Scientist: Which surface of the target does the binder cover?

Colleague: The target is an alphaproteobacterial methylated-DNA--protein-cysteine methyltransferase, a DNA repair protein. The binder, a 70-residue minibinder, lies across a short exposed strand, the loop leading into it and a neighboring helix. All structures and binding effects here come from computed models, not measurements.

Scientist: The target sequence is MEDFAAIDKHTADKKHVSKRITQYCYVDSPIGKLMLAGCVQGLRMISFPTGPQIKDPLDGWTLTPSCFPQTQHELCAYFDGHLQEFKAPIFLEGTHFQKQVWAALLNVPYGECASYGDIAKAIDNPGSARAVGGANNANPIPIIVPCHRIIGANKSLTGFGGGLNTKKALLSHEAKYAVFPDRLL

The starting binder is MKKFSSLERKLKDEDFEEFKKEFAKYGIKAERVSENVISLKNEKGDEAYARAKNKKDLEEILRTILKFFQ

The first mutant carries N36D and Y49L. Binder Asn36 makes a backbone hydrogen bond to target Asn107, while Tyr49 pairs its backbone with target Ile90 and rests against Leu92 and Lys99. Does binding weaken or strengthen?

Colleague: It is predicted to weaken, so both are dropped. The binder shifts, Asp36 only grazes Asn107, and Leu49 reaches target Ala103 but loses the Ile90 pairing. The lost backbone bonds may explain it, though neither substitution can be blamed alone.

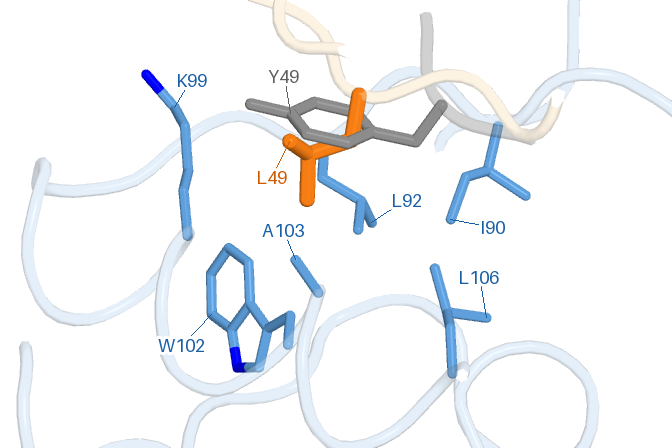
Y49L near target Ile90, Leu92, Lys99 and Ala103, with the old side chain gray, the new one orange and target residues blue. The close-ups each come from a single predicted structure, whose polar contacts are dashed; some don't hold up in repeat predictions, and the text doesn't count them.

Scientist: Are E8K and K53S expected to increase affinity? Binder Glu8 sits near target Glu85, and Lys53 forms a salt bridge with that same glutamate.

Colleague: Yes, an increase is expected, and this becomes the best design so far. The binder repositions, Ser53 hydrogen-bonds to target Lys87, and Lys8 has no lasting partner. Relieving repulsion between the glutamates may help, but the substitutions' effects can't be separated.

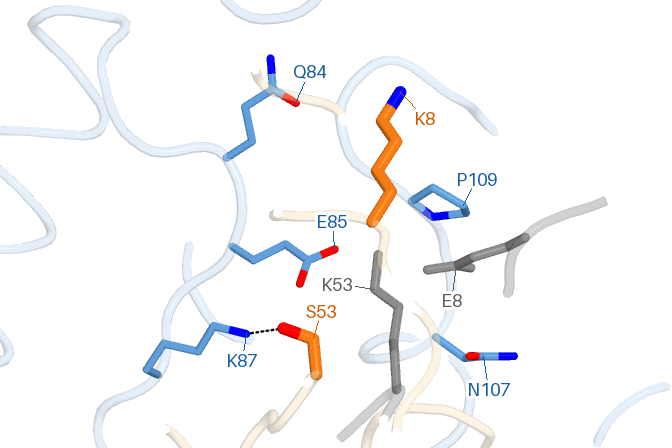
K53S and E8K near target Glu85 and Lys87.

Scientist: Binder Arg51 hydrogen-bonds to the backbone of target Leu106 and Ile144, close to positively charged Arg149. Ala52 has no regular contact. How does a mutant with R51F and A52S compare?

Colleague: It is predicted to bind worse and is set aside. Phe51 touches only target Glu85, and Ser52 finds no partner. A phenyl ring cannot donate arginine's hydrogen bonds, a likely cost, although the serine could contribute.

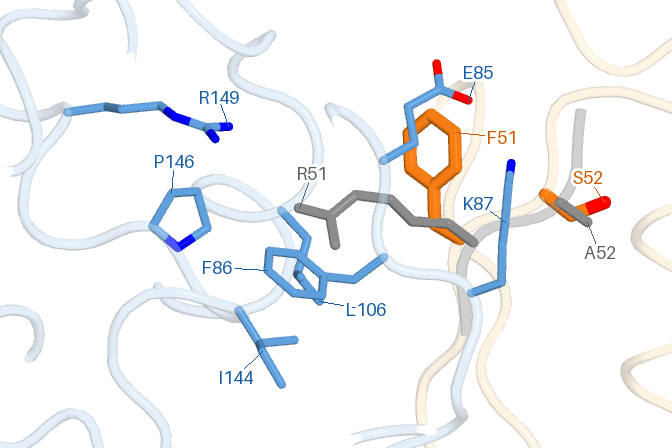
R51F and A52S near target Glu85, Leu106, Ile144 and Arg149.

Scientist: Do E35L and Y49F weaken or strengthen binding? Binder Glu35 brushes target Asn107, and Tyr49, paired with Ile90, now lies against Leu92 and Leu106.

Colleague: Neither; predicted binding is steady, and the pair isn't kept. Leu35 stays peripheral. Phe49 preserves the backbone pairing and contacts target Leu92 and Lys99, suggesting the hydroxyl is dispensable.

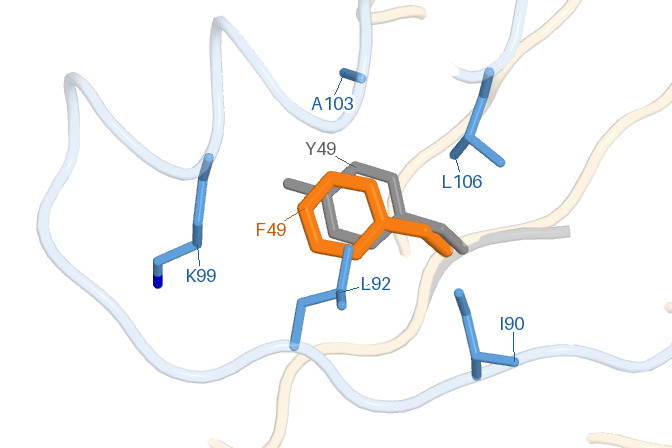
Y49F near target Ile90, Leu92, Lys99 and Leu106.

Scientist: What about S34A with Y49F? Binder Ser34 hydrogen-bonds to target Asn107, and Tyr49 has the contacts just described. Should affinity rise?

Colleague: Yes, a rise is predicted, and both carry forward. Ala34 nestles against Asn107, which also engages binder Asn36 and Val37, while Phe49 touches target Leu92, Lys99 and Ala103. Alanine may let the binder settle against the helix, but S34A never appears alone, so the credit goes to the pair.

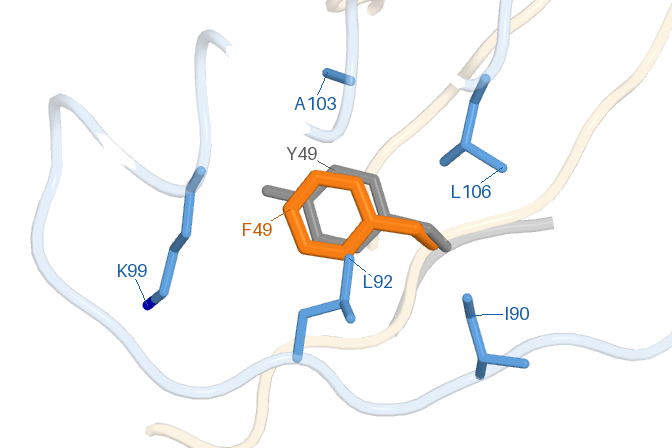
Y49F near target Ile90, Leu92, Lys99 and Ala103.

Scientist: Binder Ser6 makes a backbone hydrogen bond to target Glu112. After S6H, how does the mutant compare with the best design so far?

Colleague: It binds comparably in the prediction, so serine stays. Histidine keeps that bond, which needs no particular side chain, and leans on Glu112. Small losses along the binder's third strand may offset the added contact.

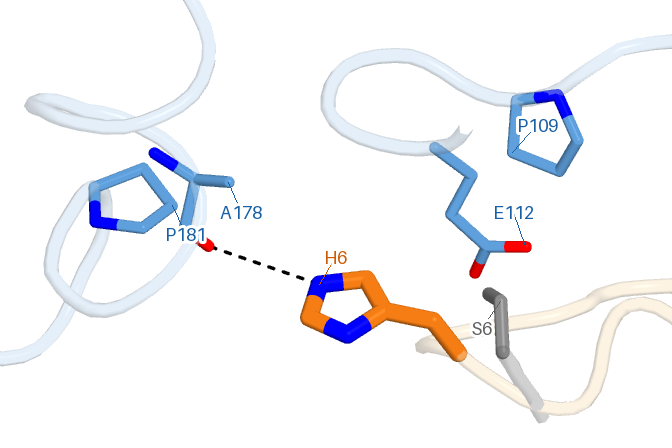
S6H near target Pro109 and Glu112.

Scientist: Binder Phe69 rests on target Phe91. Does F69W weaken or strengthen binding?

Colleague: Neither, as modelled, and phenylalanine remains. Tryptophan holds on to Phe91 and extends to target Gln41. Either aromatic ring seems to cover this patch adequately.

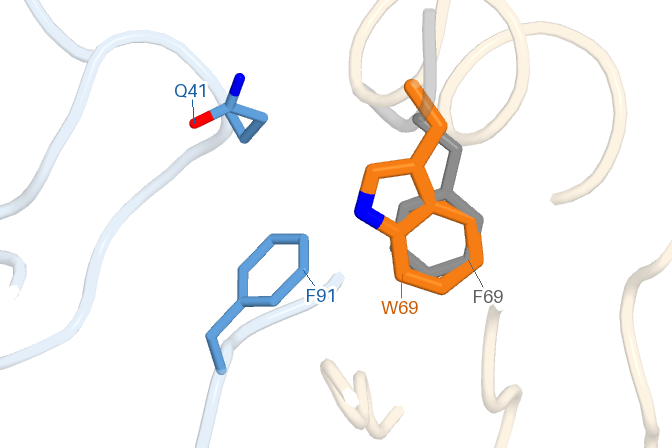
F69W near target Gln41 and Phe91.

Scientist: Binder Ala50 sits against target Pro89. Is A50D expected to increase affinity?

Colleague: No; a large decrease is expected, and it is discarded. The binder can no longer be placed reliably, so its new contacts are unknown. Pressing a carboxylate against a nonpolar proline ring probably strips away its water without supplying a partner.

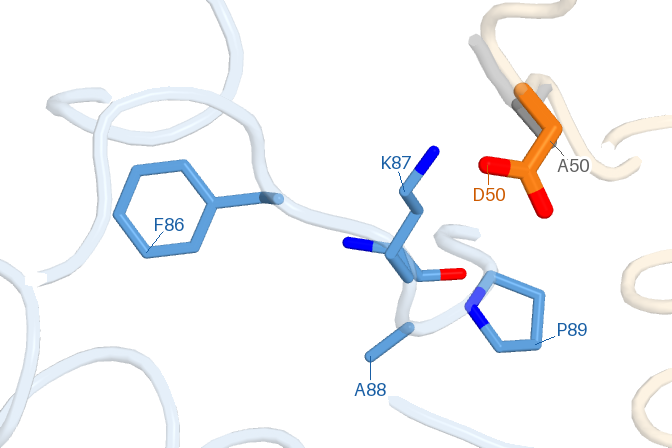
A50D near target Ala88 and Pro89.

Scientist: Binder Phe68 contacts target Gln41, Pro89 and Phe91. How does the F68A mutant compare?

Colleague: It is predicted to bind better and becomes the best design so far. Ala68 touches only Gln41, but binder Ile65 now meets Pro89, Asp57 reaches target Lys87, and Asp46 hydrogen-bonds to Gln41. Removing the ring may let these neighbors seat themselves better.

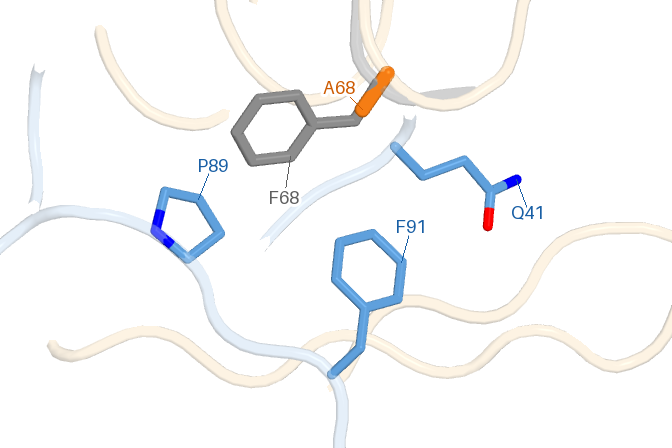
F68A near target Gln41, Pro89 and Phe91.

Scientist: Binder Leu7 just skims target Pro109. Does L7M weaken or strengthen binding?

Colleague: Neither; computed binding holds level, and leucine stays. Methionine makes no persistent contact, so there was probably little to lose.

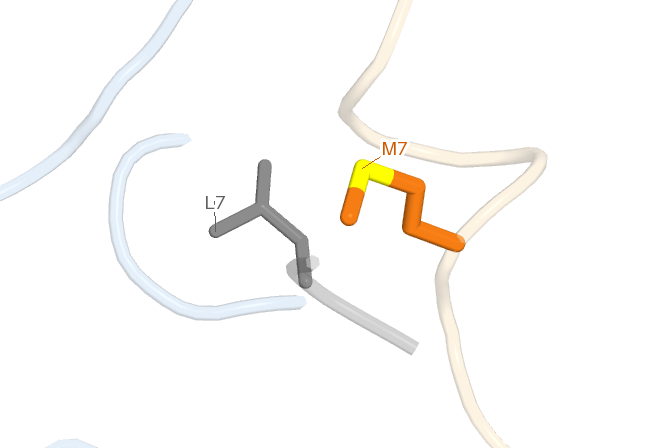
L7M, with the old binder laid onto the new pose and no target residue close enough to draw.

Scientist: Should L7A, shortening that same leucine beside target Pro109, raise affinity?

Colleague: No change is expected, and it isn't adopted. Alanine also stays clear of the target, supporting the view that this side chain adds little.

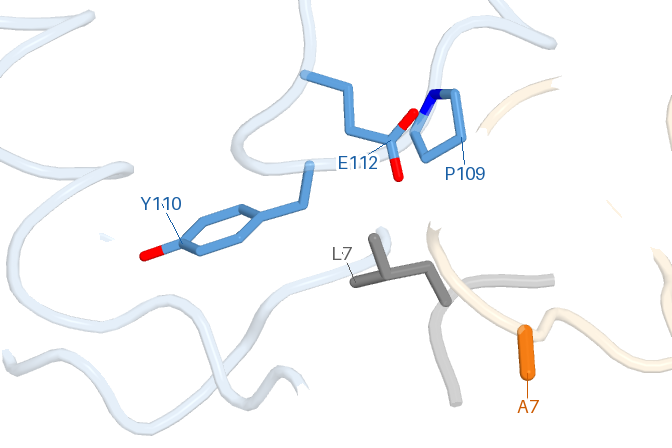
L7A near target Pro109, Tyr110 and Glu112.

Scientist: Binder Lys3 has no stable partner, while Asp46 forms salt bridges with target Arg20 and Arg44 and hydrogen-bonds to Gln41. How does the binder fare with K3Y and D46H?

Colleague: Predicted binding is comparable, so neither is retained. Tyr3 reaches target Cys113, Ser115 and Ile151. His46 hydrogen-bonds to both arginines and touches Phe91. These contacts may compensate for the lost salt bridges, but the pairing hides each substitution's effect.

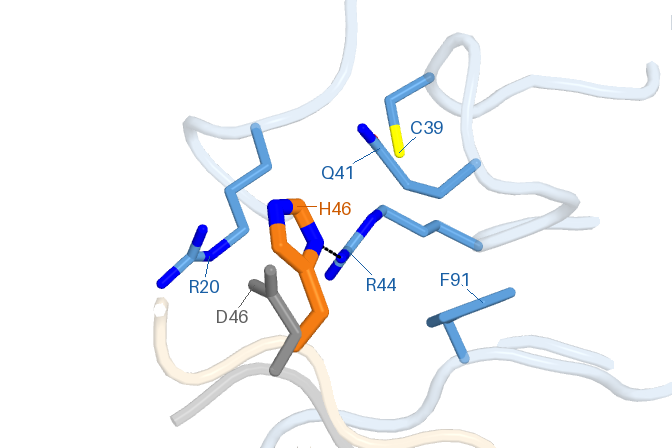
D46H near target Arg20, Gln41, Arg44 and Phe91.

Scientist: Binder Ala34 lies against target Asn107, and Ala68 against Gln41. Do A34N and A68I weaken or strengthen binding?

Colleague: They are predicted to weaken it, and both alanines stay. Asn34 hydrogen-bonds to target Ala103 and Asn107, and Ile68 reaches Phe91. However, binder Asn36 and Val37 lose Asn107, and Arg51 loses its bond to target Ile144. Extra bulk at either site may displace more useful contacts.

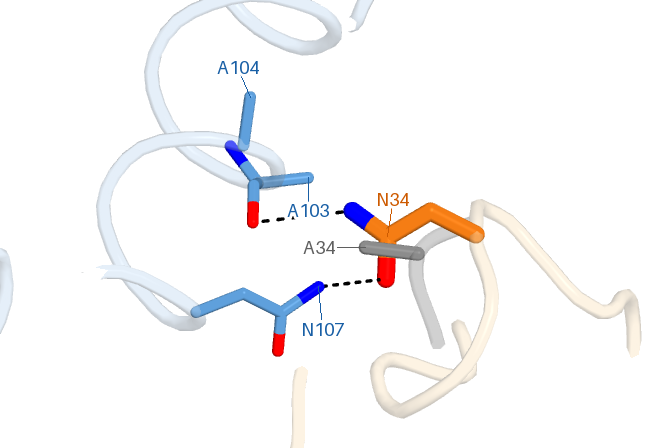
A34N near target Ala103 and Asn107.

Scientist: Binder Ala48 faces target Phe91. Is A48V expected to increase affinity?

Colleague: No; a decrease is expected, so alanine remains. Valine touches both Phe91 and Pro89, while binder Asp46 loses its hydrogen bond to target Gln41. The space may be too tight for a branched side chain.

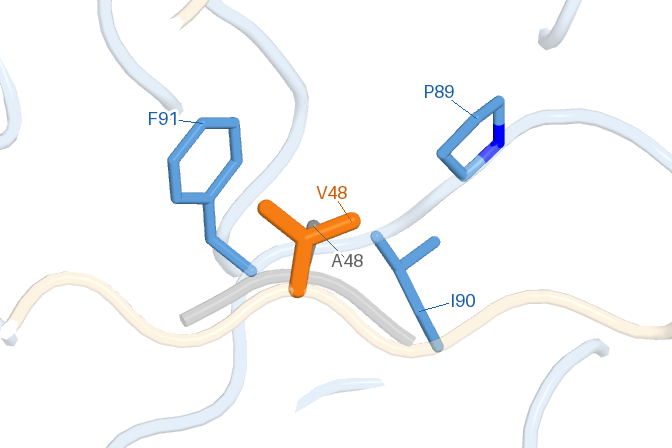
A48V near target Pro89, Ile90 and Phe91.

Scientist: Binder Val33 contacts target Ala103. How does V33S compare with the best design so far?

Colleague: It is modelled to bind about equally, and valine is kept. Serine makes only glancing contact with Ala103, suggesting that this packing contributes little.

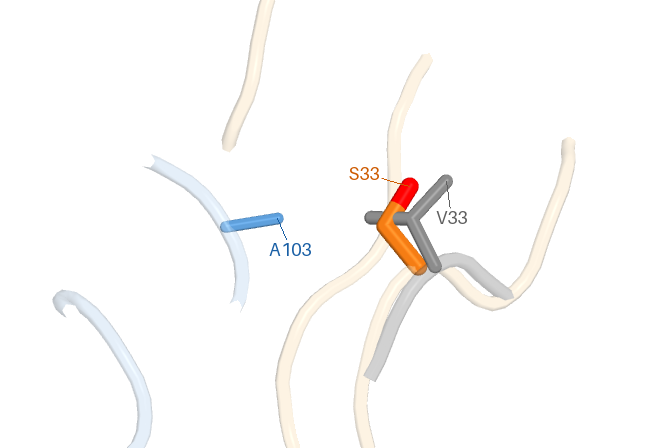
V33S near target Ala103.

Scientist: Which design comes out best overall?

Colleague: The one combining E8K, S34A, Y49F, K53S and F68A, which is predicted to bind far better than the start.

Its sequence is MKKFSSLKRKLKDEDFEEFKKEFAKYGIKAERVAENVISLKNEKGDEAFARASNKKDLEEILRTILKAFQ

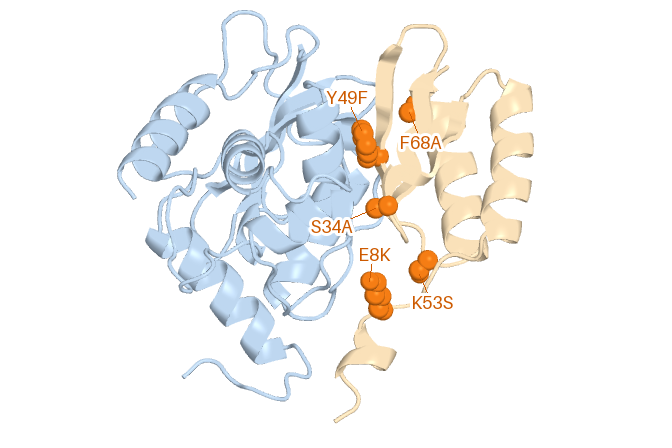
The final complex, with the target pale blue, the binder pale orange and side chains that differ from the start as orange spheres.

Scientist: So what does this target want from a binder?

Colleague: The predictions favor a binder strand whose backbone pairs with target Ile90 and Leu92, through positions 49 and 47. On that strand they favor alanine at 48 and 50, facing target Phe91 and Pro89, an aromatic ring at 49, and arginine at 51 to bond with the target's backbone. Binder Thr64, Ile65 and an aromatic residue at 69 complete the cover over Pro89 and Phe91, with small residues apparently preferred at 68 and, less certainly, 34. Around this core, binder Asp46, Glu47 and Asp57 meet the target's positive charges, while positions 6, 7 and 33 tolerate the changes tried.

The predictions argue against a charge facing Pro89, extra bulk at 48 and probably an acid near target Glu85. They also warn against gaining side-chain contacts at the expense of backbone hydrogen bonds.